# Editing a helical minibinder against a bacterial DUF4265 protein

The starting design was an 85-residue minibinder that laid its first two helices against the strands and loops of a bacterial DUF4265 domain-containing protein. Every structure and binding effect described here came from computer modeling, and none has been checked by experiment.

Target sequence: MSDLSLPRTPVPARLLLTQGVSRPGQIYVMERVPHHDGPETVLELLNRPEGFFAFRPADNNDILLVSKVQTVSLSVDRQAPIADPARLSAARMLGLEVVLAGGATLGGWASVELPEQHARLLDYLNASDETFFAVWSHASTHYVNRAYVLFARPLS

Starting binder sequence: SPMTDAELRDLAETILLLVREGAVKSAKSAKRNLEAGGFDLSRLGISAEEMLERVADAAAASPEDKKFFDENREFFREIAEELKR

This is the structural model for those sequences.
Amino acid sequence: MSDLSLPRTPVPARLLLTQGVSRPGQIYVMERVPHHDGPETVLELLNRPEGFFAFRPADNNDILLVSKVQTVSLSVDRQAPIADPARLSAARMLGLEVVLAGGATLGGWASVELPEQHARLLDYLNASDETFFAVWSHASTHYVNRAYVLFARPLS
Amino acid sequence: SPMTDAELRDLAETILLLVREGAVKSAKSAKRNLEAGGFDLSRLGISAEEMLERVADAAAASPEDKKFFDENREFFREIAEELKR
């Protein structure tokens, strides 16, 4: 379990929860992790086995402990290297549109590290049981909970 | 209002990336991807020729990307023309 007293970096984000709850605020990533140089990525934070993460809403100073299983998506402005895994990986990219529970939609690109013969969107979505995957766009990276995807449309 | 220089640079870099990483295989697919990814192409206020030059400039940042651009110039031109349709 992460100790909230360890050094952390705030990352501005927009949180979308079930029941239509949408809140701007900040999440917190560890400044260092043992398995690579640099800070914890947002995707790493969201895919850690712990069921909750800390979030500070923009409109107050309190920390909320947010359930990952109730999180539909988390969106982070592009430009932060720790928030844009597609810019850190030289993998193939797939274009998609996603419709989420509650009707929200988003579009962009996913970075895939599959062999070319297995680099279809269906294979990408089925290749991992991680809770969250990243879809990056011009302005943001969207971290999407697989459990709340109604469907995805390939853009090819 | 027309896209700013920063937005045009980002568009050019994104076009290069999408082609290099295999996300798009036709000019129509490129336009569809860019729109889905949040670019408002109605604000594209430059010619297809200028858009192509901006992709070339983005590719010039590395020898590998420059070679890739030069080998695929006609495809990038098709994309630039499609974005203006």
């Amino acid at each position: 379990m992460s100790d909230l007293s360890l050094p952390r970096t705030p990352v501005p984000a927009r949180l979308l929860l079930t029941q239509g709850v949408s809140r701007p605020g900040q999440i917190y990533v560890m400044e260092r992790v043992p398995h690579h140089d640099g800070p914890e990525t947002v995707l790493e934070l969201l895919n850690r086995p712990e069921g909750f993460f800390a979030f500070r809403p923009a409109d107050n100073n309190d920390i909320l402990l947010v359930s990952k299983v109730q999180t539909v998506s988390l969106s982070v402005d592009r430009q932060a290297p720790i928030a844009d895994p597609a810019r850190l990986s030289a993998a193939r990219m797939l274009g998609l549109e996603v419709v989420l529970a509650g009707g929200a939609t988003l579009g962009g690109w996913a970075s895939v590290e599959l062999p070319e013969q297995h680099a279809r969107l269906l294979d990408y979505l089925n290749a991992s049981d991680e809770t969250f995957f990243a879809v990056w766009s011009h302005a943001s990276t969207h971290y999407v909970n697989r459990a709340y995807v109604l469907f995805a449309r390939p853009l090819s | 209002s027309p896209m700013t220089d920063a937005e045009l640079r980002d568009l050019a870099e994104t076009i290069l990336l999408l082609v290099r990483e295999g996300a798009v295989k036709s000019a129509k697919s490129a336009k569809r991807n860019l729109e889905a990814g949040g670019f408002d192409l109605s604000r594209l206020g430059i010619s297809a020729e200028e858009m192509l030059e901006r992709v070339a400039d983005a590719a010039a940042a590395s020898p590998e990307d420059k070679k890739f651009f030069d080998e695929n110039r006609e495809f990038f031109r098709e994309i630039a023309e499609e974005l203006k349709r």

On helix 1 of the binder, T14 and L18 rested against the target's W109, while L17 lay across its M93 and W136. At one end of this patch, the binder's D10 formed a salt bridge with target R78 and a hydrogen bond with target H138. At the other, binder residues E21 and A23 met M93.

From helix 2, S29, R32 and N33 hydrogen-bonded to the backbone of the target's L155, and N33 also engaged W109. The binder's A36 sat against target E97, and its G37 and F39 met H138. In what follows, residues numbered 55 or lower belong to the binder, and those numbered 78 or higher to the target. Each mutant was built from and compared with the current lead, initially the starting design.

## L17F, G22M and A36E

The first mutant enlarged L17, which lay on M93 and W136, the loop residue G22, which grazed M93, and A36, which sat against E97. Together, the edits were predicted to impair binding severely.

No reliable docking arrangement emerged, so there were no new contacts to read. A glutamate beside E97 could have caused charge repulsion, and the other side chains may have crowded M93, but the effects could not be separated.

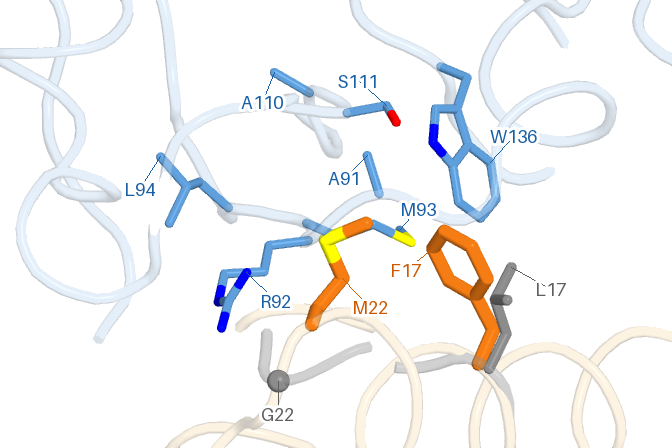
L17F and G22M, overlaid on the earlier design's pose near target R92, M93 and W136, with old side chains in gray, new ones in orange and target residues in blue. These views use one predicted model apiece and draw its polar contacts as dashes; the text counts only contacts that most of the models share.

## D10Y

Tyrosine replaced D10, the helix 1 residue that paired with R78 and both touched and hydrogen-bonded to H138. This mutant was predicted to bind worse.

Y10 still leaned on H138 and made a hydrogen bond to its backbone, but the salt bridge was gone. A neutral ring probably could not make up for losing a carboxylate opposite the arginine.

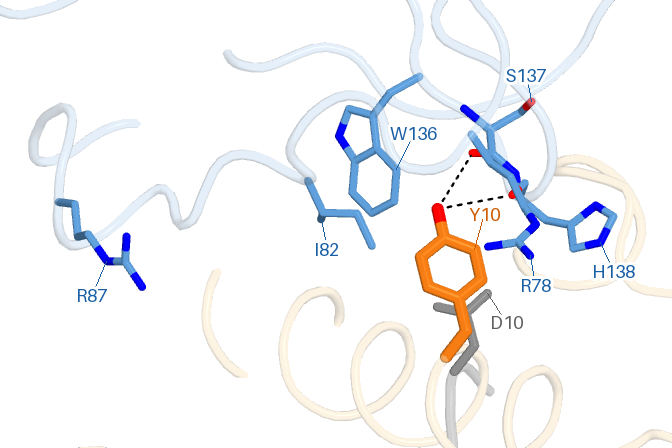
D10Y beside the target's R78, W136 and H138.

## G22F, R32E and G37H

These edits put a ring on G22 near M93, reversed the charge of R32, which bonded to the L155 backbone, and added a ring at G37, whose backbone bonded to that of H138. The combination was computed to be highly unfavorable.

The model could not place the binder with any certainty. Glutamate cannot donate a hydrogen bond as arginine does, and either ring might have lacked room, though no single cause was established.

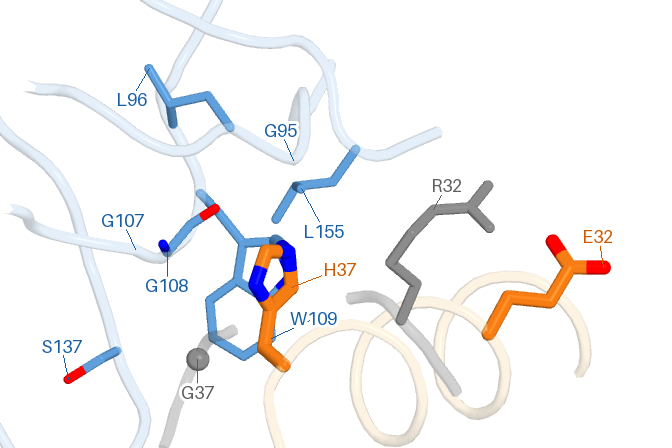
G37H and R32E with target residues including W109, S137 and L155.

## N33Q

On helix 2, N33 lay against W109 and L155, hydrogen-bonding to W109 and to the L155 backbone. Lengthening it to glutamine was predicted to improve binding, and this mutant became the current lead.

Q33 kept those interactions and also reached G95, while the neighboring L34 came into contact with W109. The extra methylene probably let the amide keep its partners while the helix settled more snugly against the tryptophan.

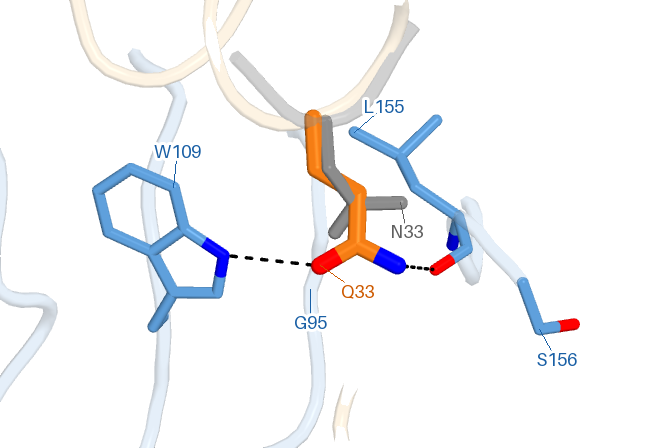
N33Q among the target's G95, W109, L155 and S156.

## F39M

F39, in the loop after helix 2, rested on H138 and was exchanged for methionine. The change was computed to be unfavorable, so the phenylalanine stayed.

M39 still touched H138, but T14 lost its contact with W109. A rigid ring may have supported the histidine and the nearby binder helix better than a flexible chain could.

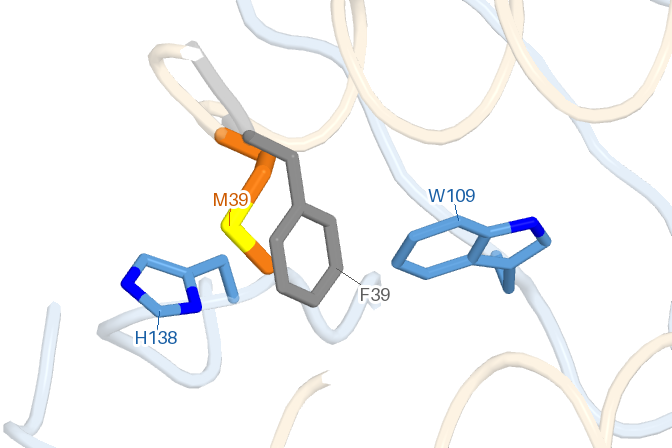
F39M with the target's W109 and H138.

## E7L, E21G and V55I

Neither E7 on helix 1 nor V55 on helix 3 had a persistent target contact. E21 touched M93 and shared a backbone-to-backbone hydrogen bond with it. With all three replaced, the design was predicted to bind better, and it took over as the current lead.

L7 just brushed H138, and I55 made no lasting contact. G21 gave up the packing against M93 but kept the backbone bond. Elsewhere, L18 gained W136 and D10 no longer rested on H138. A closer fit of helix 1 over the tryptophans was a plausible explanation, but the gain could not be assigned to any one edit.

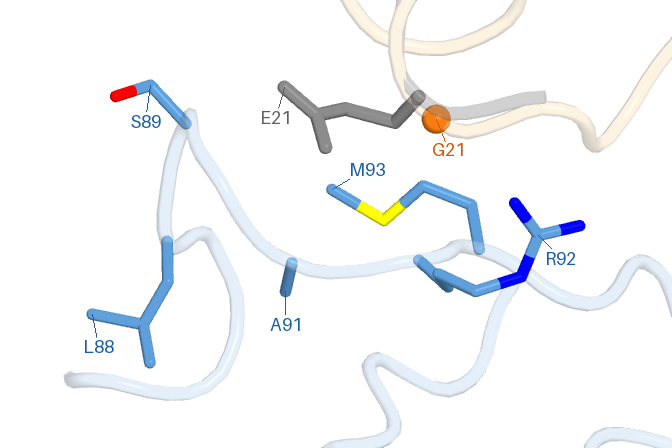
E21G near the target's A91, R92 and M93.

## D10N, L17V and F39N

This mutant neutralized D10, the partner of R78, shortened L17, which now lay on W136, and put a small polar residue in place of F39 against H138. Predicted binding was much worse.

The binder had no dependable position on the target. Losing the charge and the ring echoed the single edits at 10 and 39, although the valine may have contributed too.

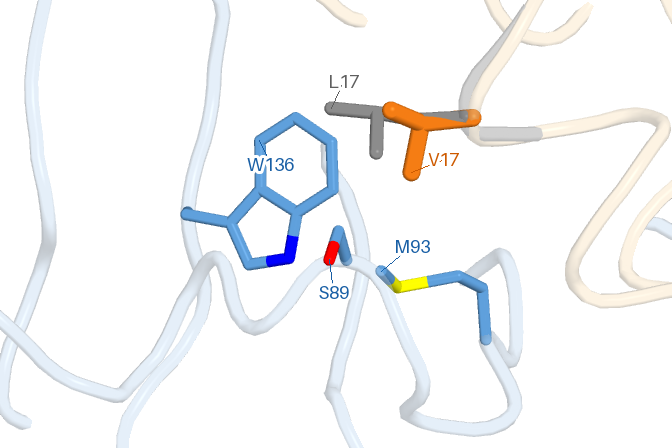
L17V, overlaid on the earlier design's pose, with target S89, M93 and W136.

## T14Y, L17R and R32N

In the current lead, T14 touched both W109 and W136, L17 touched W136, and R32 hydrogen-bonded to the backbone of S156. Replacing the three was predicted to impair binding heavily.

Again the modeling gave no trustworthy complex. Tyrosine may have been too bulky by the tryptophans, arginine too polar for the leucine's site, or asparagine too short to reach S156.

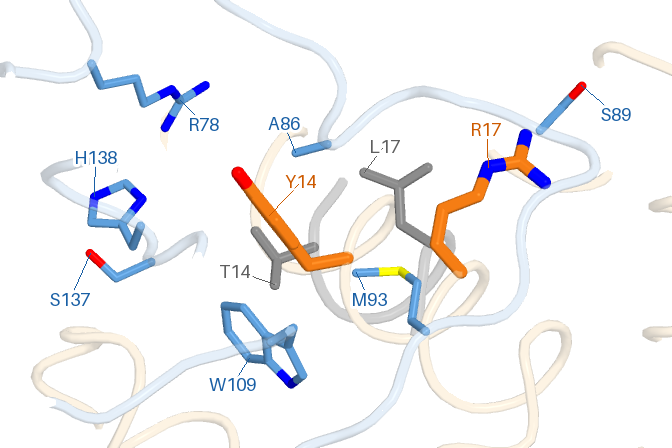
T14Y and L17R with target residues including R78, M93, W109 and H138.

## I46V

I46 lay in a binder loop and made no sustained contact with the target. Trimming it to valine left predicted binding essentially unchanged, and the edit was not carried forward.

V46 also stayed off the interface, where the loss of a methyl group apparently mattered little.

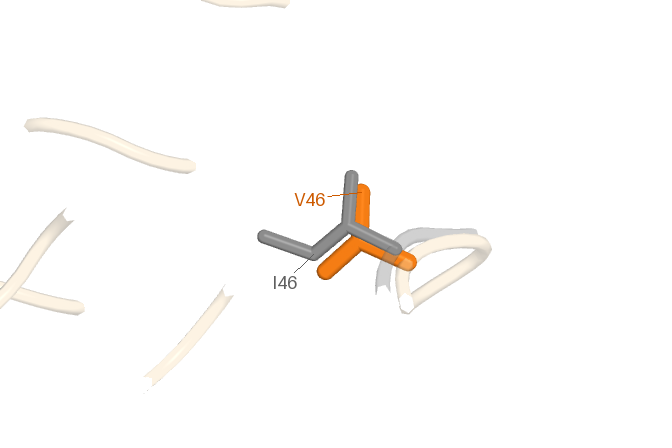
I46V, with no target residue near enough to be shown.

## L34K

Lysine replaced L34, the helix 2 residue that had joined the contacts around W109. This single edit was computed to be strongly unfavorable.

The binder shifted on the target, and K34 found no stable partner there. Q33 lost both its hydrogen bond and its packing with W109, and L18 left W136, while F39 moved onto W109. The leucine had probably helped seat its neighbors as well as covering the tryptophan, a job poorly suited to a charged side chain.

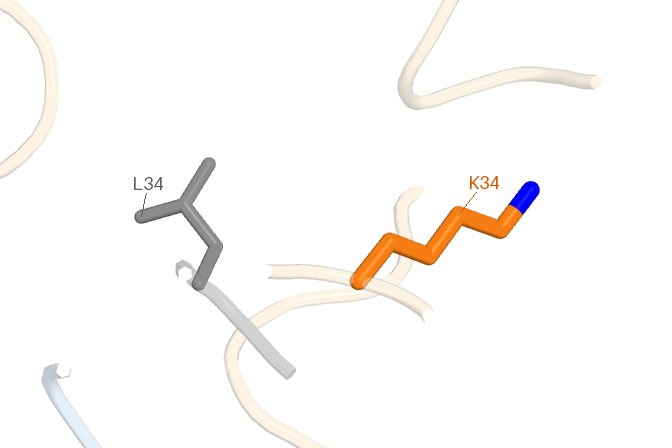
L34K, with the old binder overlaid on the new pose and no target residue near enough to be shown.

## T14I, L18I and F39H

T14 and L18, each touching both tryptophans, became isoleucines, and F39, against H138, became histidine. The resulting mutant was predicted to bind far worse.

No convincing bound arrangement was found, although each edit looked modest. Isoleucine is larger than threonine and branches closer to the backbone than leucine, so shape may have mattered as much as hydrophobicity. The more polar ring at 39 was another possible cause.

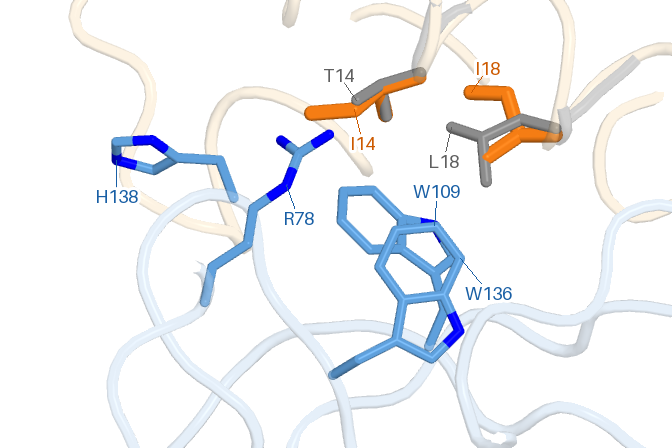
T14I and L18I, overlaid on the earlier design's pose, with target R78, W109, W136 and H138.

## L7H

Histidine was tried in place of L7, which made only glancing contact with H138. The edit was computed to be roughly neutral, and the current lead kept its leucine.

H7 settled against H138, and D10 regained contact with that same residue. These added contacts at the rim apparently contributed little.

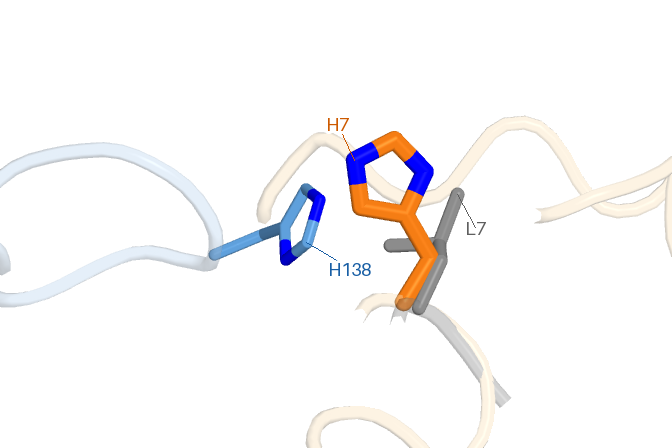
L7H next to the target's H138.

## L17M, G21S and G37S

Methionine replaced L17 against W136, and serines replaced G21 and G37, whose backbones bonded to those of M93 and H138, respectively. The set was predicted to impair binding greatly.

The binder's placement was too uncertain for contacts to explain the result. Every mutant that altered L17 had fared this way, but each carried other edits, so the leucine's importance remained an inference.

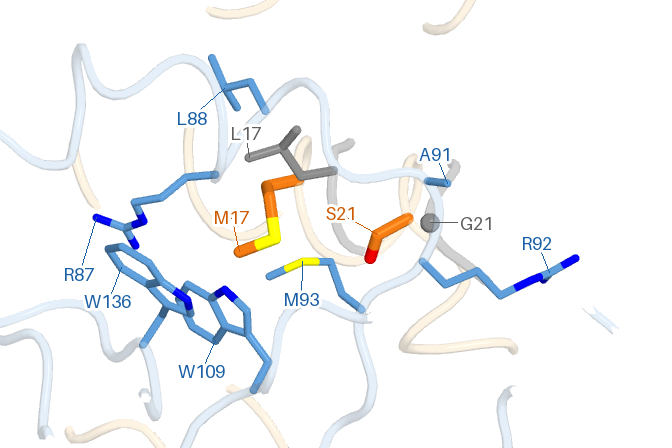
L17M and G21S with target residues including R92, M93, W109 and W136.

## G21K

Here G21 alone, with its backbone bond to M93, was changed to lysine. The mutant was predicted to bind about as well as the current lead, which was retained.

K21 preserved that bond, lay along A90, R92 and M93, and hydrogen-bonded to the A90 backbone. L7 gained firmer contact with H138, while T14 lost W109, so the gains and the loss may have canceled. Glycine was evidently not required here, since glutamate and lysine made the same backbone bond.

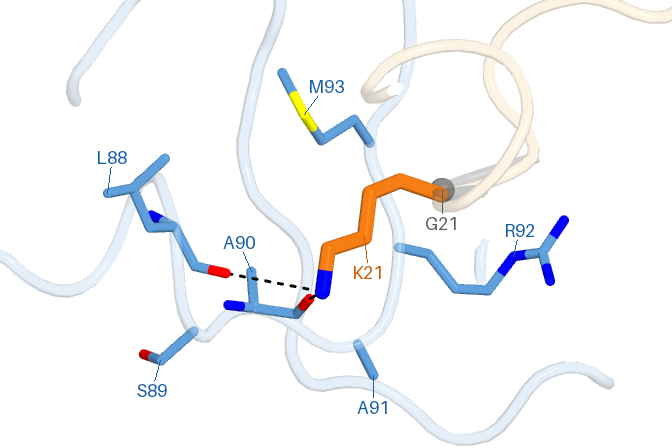
G21K beside the target's A90, R92 and M93.

## L18G, L34A and G37S

These edits removed the side chain of L18, which covered W109 and W136, cut back L34, which touched W109, and added a side chain to G37 beside the H138 backbone. Their joint effect was computed to be very unfavorable.

G18 and A34 made no lasting target contacts. Q33 lost its hold on W109, and the salt bridge between D10 and R78 broke. New hydrogen bonds from R32 to the L155 backbone and from Q33 to the G108 backbone did not compensate. S37 kept the backbone bond and touched S137, so the missing leucines were the likelier cause, although the edits were not separated.

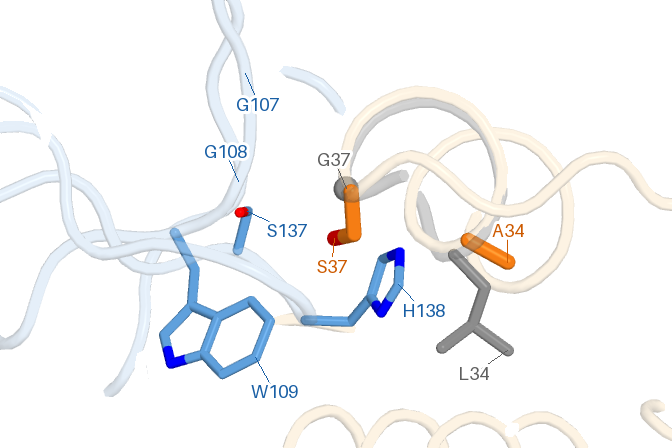
G37S and L34A with target residues including G108, W109, S137 and H138.

## The final design

The best design overall carried N33Q together with E7L, E21G and V55I. It was predicted to bind far better than the starting design, and its interface was modeled with confidence.

Final binder sequence: SPMTDALLRDLAETILLLVRGGAVKSAKSAKRQLEAGGFDLSRLGISAEEMLERIADAAAASPEDKKFFDENREFFREIAEELKR

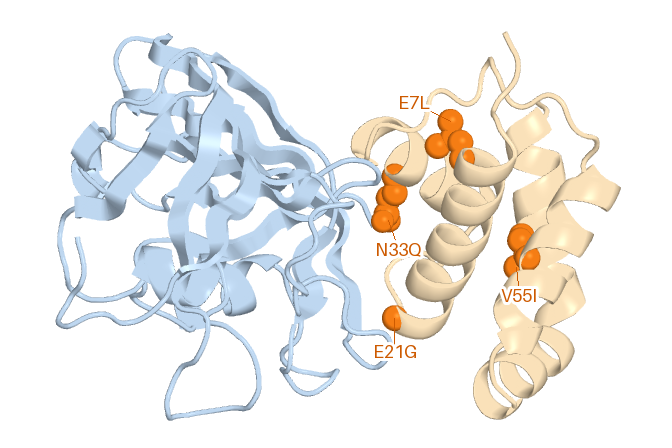
The whole final complex, with the target in pale blue, the binder in pale orange and the side chains that differ from the start as orange spheres.

## What this target wants from a binder

The predictions favored close, largely nonpolar coverage of the target's W109 and W136, supplied by the binder's T14, L17, L18 and L34. They also favored glutamine at 33, where an amide could bond to both W109 and the L155 backbone. The clearest other preferences were for aspartate at 10, opposite R78, and phenylalanine at 39, against H138.

Around this center, the modeled interface used backbone hydrogen bonds from binder positions 21 and 37 to M93 and H138, small alanines at 23 and 36 against M93 and E97, and R32 reaching the S156 backbone. Positions 7, 21 and 46 accepted the single substitutions tried, with no predicted benefit.

The predictions argued against putting a charge at 34, giving up the acid at 10 or replacing the ring at 39. They also disfavored reshaping 14, 17 and 18, adding bulk at 22, 36 and 37, or replacing R32, though that evidence came only from combined edits. Overall, they favored keeping the fit around the two tryptophans over adding contacts at the edges.